The binder covered a mixed surface on a carrier domain-containing protein from Rhodococcus: the hydrophobic face of a helix, the aspartate and serine at its start, and a neighbouring loop rich in acidic residues.

Target sequence: MQRSQFDSVLAALAPESVVAPDRPFSQSSIDSLGVVNILVAIEDAFGVEFDEQSLTAGMALSPDVLFDTVSNLAAA

Starting antibody Fv: VH: EVKLEESGGGLVQPGGSMKLSCATSGFTSSYYLIDWVRQSPEKGLEWVAEILIYRYPSATYYAESVKGRFTISRDDSKRRVYLQMNTLRAEDTGIYYCTGIDVDLGTFAYWGQGTLVTVSA VL: DVVMTQTPLSLPVSLGNQASISCRSSQSLLNSQGDNSLHWYLQKPGQSPKLLIYKASNRASGVPDRFSGSGSGTDFTLKISRVEAEDLGVYFCSQRVQILVTFGSGTKLEIK

Modelled complex:
């Protein structure tokens, strides 16, 4: 999976606040509804389905962590 | 109609534990967000925790003041959300509200009646 | 954290007069969808808070049109054009521009 494709999906939903790849969403100008919308859009765009074992970062979830998660799910 | 009802509050000593329960019903969307908000005379309204009710049971968020001491959880079979409170302190005293976010309004549209938690020696 | 500053803390008003409550935030509440994520609640004596205004200016269902919200960015106002006895209580603003929600300290509306 290409990082540039992931970044394009993310930017369409929260362009300025989520271009910092190592910043947790919890420290960005995005609320929990915004985060859910990103998760749903990523599932749709990359044909993956998040579950309990794949989403464990909690408050530490960032674009980098999410990209690694999606990459691991897509490789399976 | 959405209905939220809290229970489990009471008197507890500092360092003790308590588990609050929120009965939830009437949500019609494929996902919804349930929060705990507490109220005290000293601090007013203070957001405590949030859980996403969907297929992501580990999507939880906590205020820094309770992180590591409180755990929000769910039991889908009973339609309940819980707040496990450990290592309680006097500053945790207050009325605890279970609230729900309306996805279209983007904020706390649904509130329970509250349950009182008193942390006192 | 986004700090919410609410003024005044106490607001005595005569019935039929206008009331105005200010809420200011330490950073912009404008979100990526163009909404101001600023909300107003009324807590009547002995009751839970209830949603009054969402996204700065939209009245929740059942809220009379004498309530209006305005403002953008960091500076917001709630107005009651003609205060009635049922409007007594504490008014809170809140932000949800971030996951970490914060509230104003409240404004107690009292009848003179």
């Amino acid at each position: 999976m290409q990082r540039s494709q992931f970044d394009s999906v993310l930017a369409a939903l929260a362009p300025e606040s989520v271009v910092a790849p190592d910043r947790p969403f919890s420290q960005s100008s995005i609320d929990s509804l915004g985060v859910v919308n990103i998760l749903v859009a990523i599932e749709d765009a990359f044909g993956v389905e998040f579950d309990e074992q794949s989403l464990t970062a909690g408050m530490a979830l960032s674009p980098d962590v999410l990209f690694d998660t999606v990459s691991n799910l897509a490789a399976a | 109609e959405v209905k939220l009802e809290e229970s489990g509050g009471g008197l507890v000593q500092p360092g003790g534990s308590m588990k609050l329960s929120c009965a939830t019903s009437g949500f019609t969307s494929s996902y919804y967000l349930i929060d705990w908000v507490r109220q005290s005379p000293e601090k007013g309204l203070e957001w405590v925790a949030e859980i996403l009710i969907y297929r992501y049971p580990s999507a939880t968020y906590y205020a820094e003041s309770v992180k590591g001491r409180f755990t929000i959880s769910r039991d889908d079979s009973k339609r309940r959300v819980y707040l496990q409170m450990n290592t309680l302190r006097a500053e945790d005293t207050g009325i605890y509200y279970c609230t729900g976010i309306d996805v279209d309004l983007g904020t706390f549209a649904y509130w329970g009646q509250g349950t009182l938690v008193t942390v006192s020696a | 954290d986004v700090v919410m500053t609410q003024t005044p803390l106490s607001l005595p008003v005569s019935l039929g007069n206008q009331a105005s409550i200010s809420c200011r935030s330490s950073q912009s509440l404008l979100n990526s969808q163009g909404d101001n994520s600023l909300h107003w609640y009324l807590q009547k004596p002995g009751q839970s808070p209830k949603l009054l205004i969402y996204k700065a200016s939209n009245r929740a269902s059942g809220v009379p049109d004498r309530f209006s919200g305005s403002g953008s960015g960091t500076d917001f106002t709630l107005k009651i054009s003609r205060v009635e006895a049922e409007d007594l209580g504490v008014y809170f603003c809140s932000q949800r521009v971030q996951i970490l929600v914060t509230f104003g300290s409240g404004t107690k509306l009292e009848i003179k």

Numbering is sequential along each chain. H: and L: mark the binder's heavy and light chains, and residues without a prefix belong to the target. All structures and binding effects here came from computation rather than measurement.

At the start, H:Y31, H:L33, H:L52 and H:V103 covered L33 and V36 on the helix. H:E50 and L:R96 hydrogen-bonded to S32, while salt bridges joined L:R96 to D31 and H:R55 to E43 and E49. Each candidate was compared with the parent sequence, meaning the best design up to that point.

## Candidate 1

H:E50A/L:I99K gave a far poorer predicted binder. The edits removed the CDR-H2 carboxylate that bonded to S32 and put a charge where L:I99 had rested against S26, D31 and S32. Either could have been costly, but the complex could not be modelled reliably, so the new contacts were unknown.

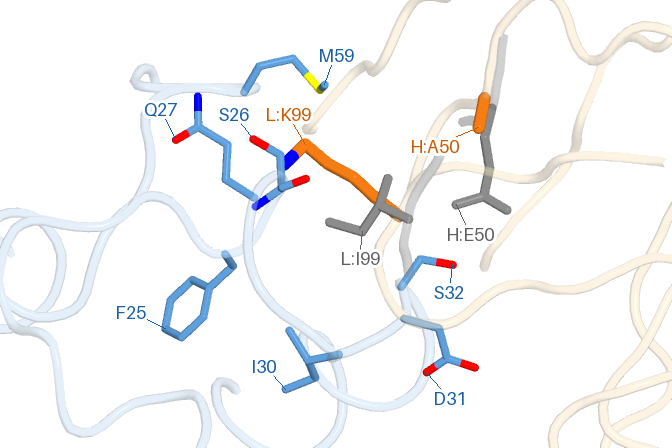
H:E50A/L:I99K laid onto the parent sequence's pose near S26, D31 and S32, with old side chains gray, new ones orange and target residues blue. Each close-up shows one of several predicted models, with close polar atoms joined by dashes; the text follows the consensus of the predictions, so the two can differ.

## Candidate 2

H:Y56F/L:S32Y outperformed the parent sequence in silico and was carried forward. In CDR-L1, a serine bonded to the L13 backbone became a tyrosine lying against A14, V18, I30 and G34. H:F56 only grazed E43 and F50, whereas H:Y56 had packed with F50 and L55. The broader light-chain contact may have helped, though neither edit was tested alone.

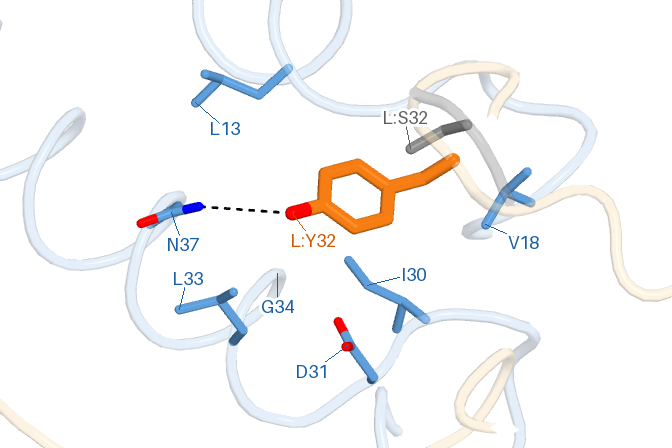
L:S32Y beside L13, V18, I30 and G34.

## Candidate 3

H:Y31F left predicted binding about unchanged and was not kept. This CDR-H1 ring still covered L33 and V36, losing its hydrogen bond to N37 but reaching V40. The hydroxyl thus seemed dispensable here, or the extra packing made up for it.

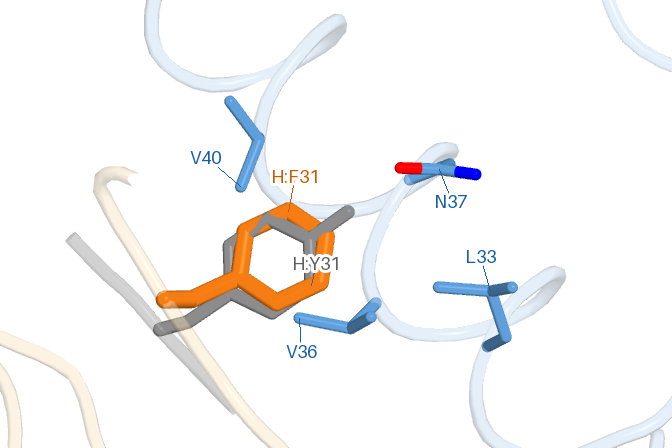
H:Y31F with L33, V36, N37 and V40.

## Candidate 4

H:Y54K/H:I101G/L:Q98S underperformed in silico. In CDR-H2, H:Y54 had leaned on V40 and hydrogen-bonded to E43. Lysine made no lasting contact, despite a charge that might suit E43, and H:Y31 also lost its bond to N37. H:G101 just brushed L33, and L:S98 kept the glutamine's faint contacts.

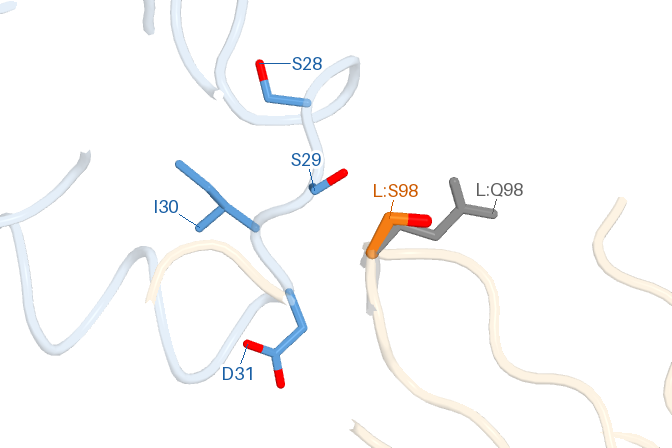
L:Q98S near S28, I30 and D31.

## Candidate 5

H:P57A/H:L105I produced a better predicted binder, which became the parent sequence. The CDR-H2 proline had touched E52, whereas alanine settled against D51 and L55, and H:Y54 added packing with E43. Removing proline's backbone constraint may have let the loop fit more closely. Neither H:L105 nor H:I105 held a steady contact, but an indirect contribution remained possible.

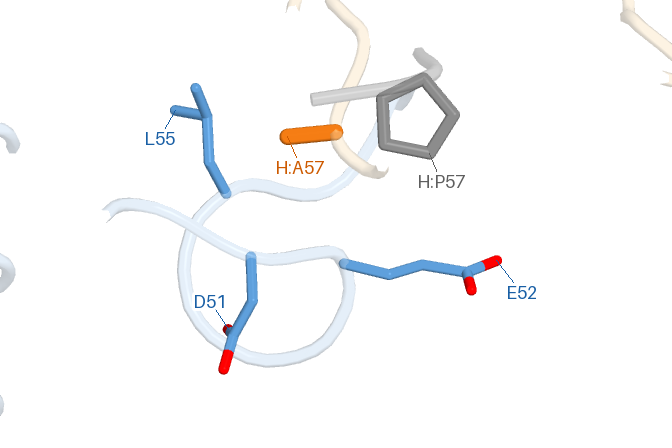
H:P57A with D51, E52 and L55.

## Candidate 6

H:Y54K/H:A57L/L:Y32S underperformed by a wide margin in silico. H:Y54 had spanned V36, L39, V40 and E43, but lysine met only E52. The light-chain edit gave up packing with I30, and H:V103 left L33. H:L57 reached L39, F50 and L61, and H:F56 moved onto the helix, yet these new hydrophobic contacts evidently did not repay the losses.

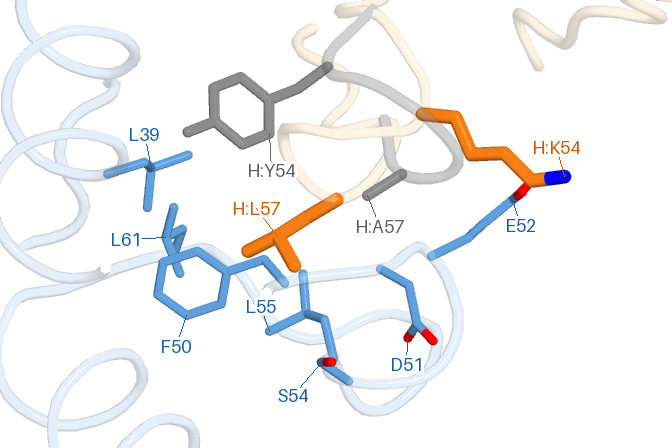
H:Y54K/H:A57L among L39, F50, E52 and L61.

## Candidate 7

With H:Y31A/H:L33Q/H:F56L, the design was a poorer predicted binder. Alanine no longer reached V36, and glutamine traded packing against S32 and L33 for a hydrogen bond to S32. L:R96 lost its bonds to D31 and S32, while H:L56 remained marginal beside E52. A smaller, more polar CDR-H1 probably suited the hydrophobic helix less well.

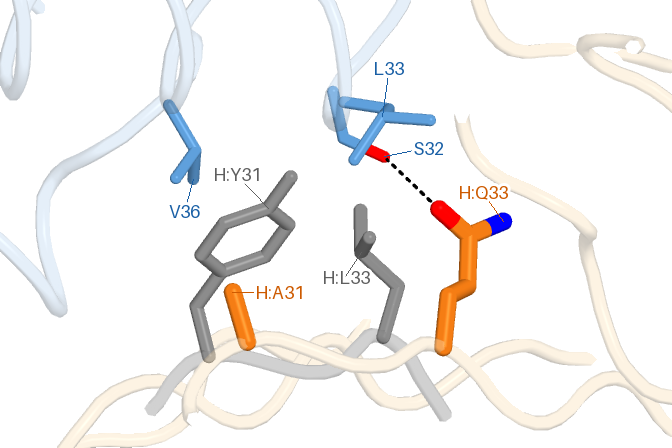
H:Y31A/H:L33Q facing S32, L33 and V36.

## Candidate 8

H:F56D/H:S58V/L:R96Y also underperformed in silico. In CDR-L3, tyrosine lay against D31 but replaced neither the arginine's salt bridge to it nor the hydrogen bond to S32. H:D56 lost a faint contact with E52, and H:V58 stayed peripheral. The lost charge pairing was a plausible cause, although it was not isolated.

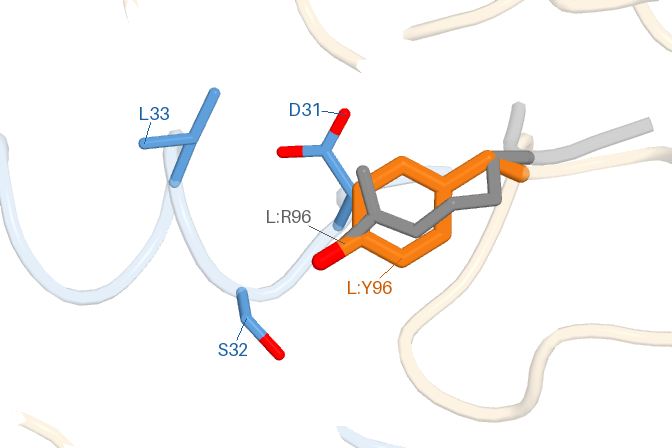
L:R96Y beside D31, S32 and L33.

## Candidate 9

The pair H:E50S/H:V103I made a poorer predicted binder. The short serine lost the glutamate's bond to S32, and isoleucine, though larger than valine, did not hold L33. The binder shifted, gaining contacts at L55 and T56 while L:R96 released D31 and S32. The polar network around S32 may therefore have helped set its orientation.

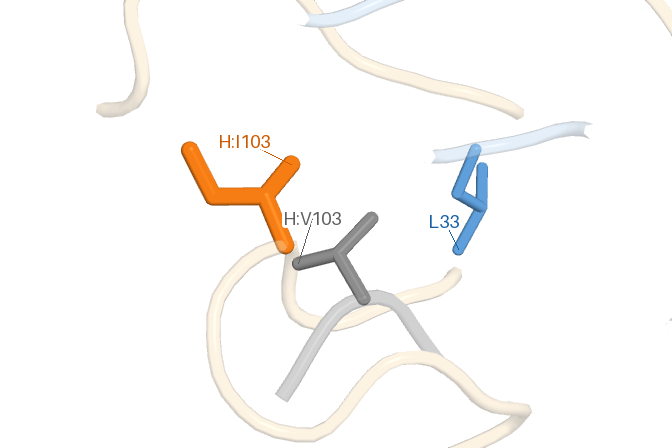
H:V103I near L33.

## Candidate 10

H:Y54P/H:R55P/L:R96S underperformed severely in silico. The replaced side chains had supplied packing along the helix, salt bridges to E43 and D31, and hydrogen bonds to E43 and S32. Consecutive prolines may also have distorted CDR-H2, but no trustworthy binding arrangement emerged to examine.

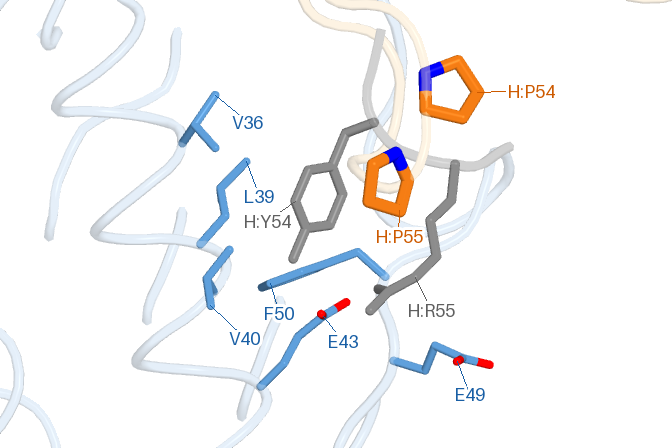
H:Y54P/H:R55P laid onto the parent sequence's pose near V36, L39, V40 and E43.

## Candidate 11

H:G106Y/L:L100F yielded a poorer predicted binder. Tyrosine in CDR-H3 packed against L33, which glycine had only skimmed, and L:F100, like the leucine, had no steady target contact. These contacts did not explain the decline.

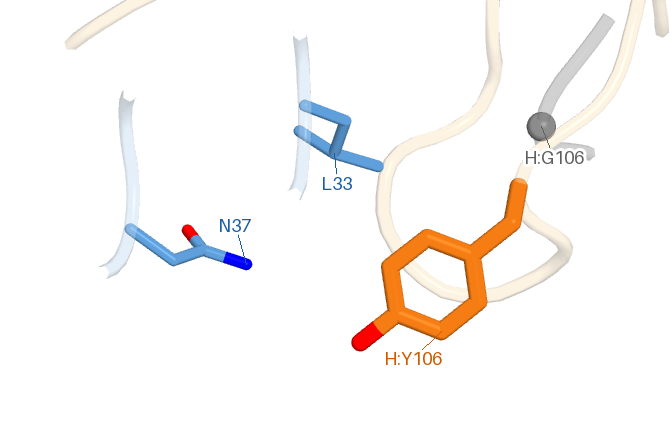
H:G106Y with L33 and N37.

## Candidate 12

The single edit H:V103N outperformed the parent sequence in silico and was kept. Asparagine rested against L33 as valine had, and H:L52 gained contact with S32. This CDR-H3 position thus accepted a compact polar residue, though the contacts offered little reason for the gain.

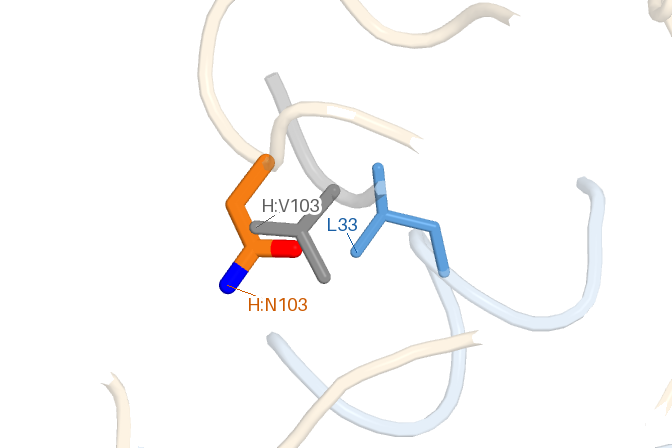
H:V103N beside L33.

## Candidate 13

H:L52P/L:V97F underperformed in silico. Leucine had covered S32 and V36, whereas proline scarcely reached V36, and nearby H:A57 lost L55. L:F97 stayed against S29 but lost the backbone hydrogen bond to I30. Both edits may have altered the shape of their loops.

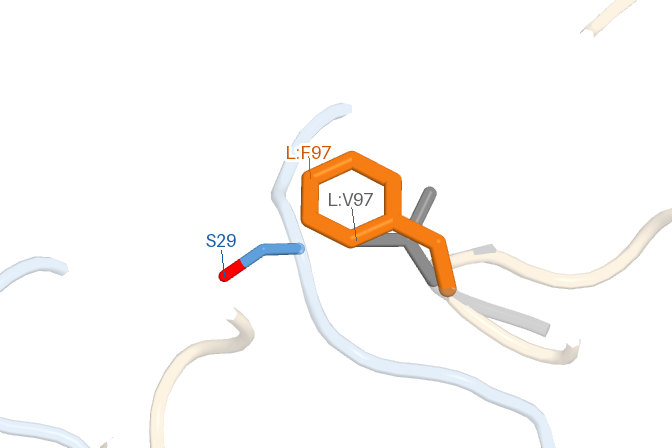
L:V97F next to S29.

## Candidate 14

H:Y54I/H:N103V/L:Y32S was a better predicted binder and became the parent sequence. The pose shifted, with H:I54 against V36 and L39, whereas tyrosine had contacted V40, E43 and L55. H:Y31 left V36 and N37 and took over hydrogen bonding to E43, while H:L33 gained V36 and H:L52 gained V35. The restored H:V103 still met L33, but L:S32 gave up all the tyrosine's contacts. A closer aliphatic fit along the helix may have outweighed that loss, though no single edit could be credited.

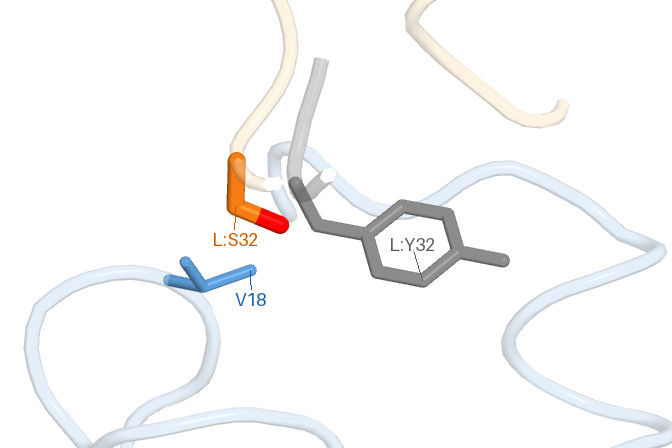
L:Y32S near V18, with the old binder laid onto the new pose.

## Candidate 15

H:S58E alone made a far poorer predicted binder. Serine had lightly touched L55, and glutamate merely brushed L55, T56 and A57. Elsewhere, H:I54 lost V36, and H:Y31 exchanged its E43 bond for contact with V36. Repulsion from the acidic loop may have displaced CDR-H2, although the contacts did not show this directly.

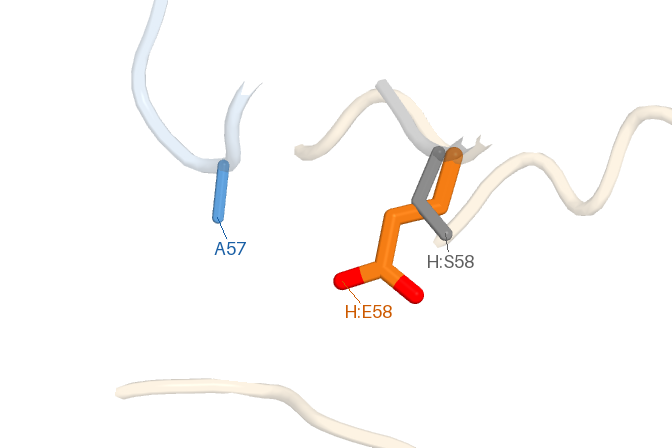
H:S58E near the target's A57.

## What the predictions favored

Candidate 14 was the best overall and a far better predicted binder than the start. Its net edits were H:Y54I/H:Y56F/H:P57A/H:L105I.

Final sequence: VH: EVKLEESGGGLVQPGGSMKLSCATSGFTSSYYLIDWVRQSPEKGLEWVAEILIIRFASATYYAESVKGRFTISRDDSKRRVYLQMNTLRAEDTGIYYCTGIDVDIGTFAYWGQGTLVTVSA VL: DVVMTQTPLSLPVSLGNQASISCRSSQSLLNSQGDNSLHWYLQKPGQSPKLLIYKASNRASGVPDRFSGSGSGTDFTLKISRVEAEDLGVYFCSQRVQILVTFGSGTKLEIK

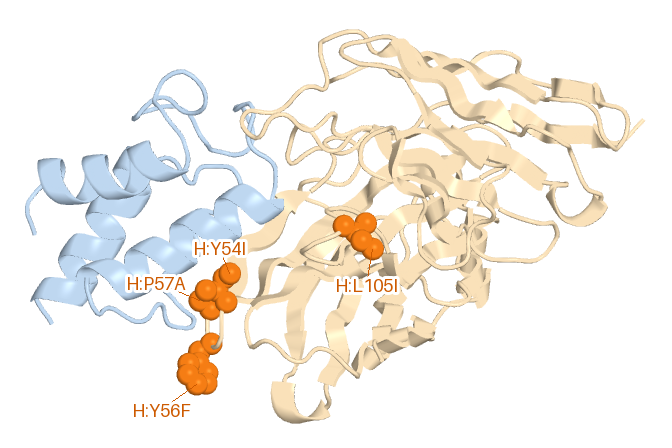
The final complex, with the target pale blue, the binder pale orange and side chains that differ from the start as orange spheres.

The predictions favored hydrophobic cover of the helix from L33 to V40, supplied by the H:Y31 ring and the aliphatic H:L33, H:L52, H:I54, H:I101 and H:V103, the last of which could also be asparagine. Polar partners flanked this patch: H:E50 and L:R96 at S32, L:R96 at D31, and H:R55 at E43 and E49. Hydrophobic L:I99 packed beside the helix start and bonded through its backbone to I30, while the small H:A57 fitted against F50, D51 and L55.

The clearest thing to avoid was glutamate in place of H:S58. With less certainty, because the edits came in groups, the predictions also disfavored replacing H:E50 or L:R96, lysine at H:54 or L:99, proline at H:52, H:54 or H:55, and stripping hydrophobic bulk from CDR-H1.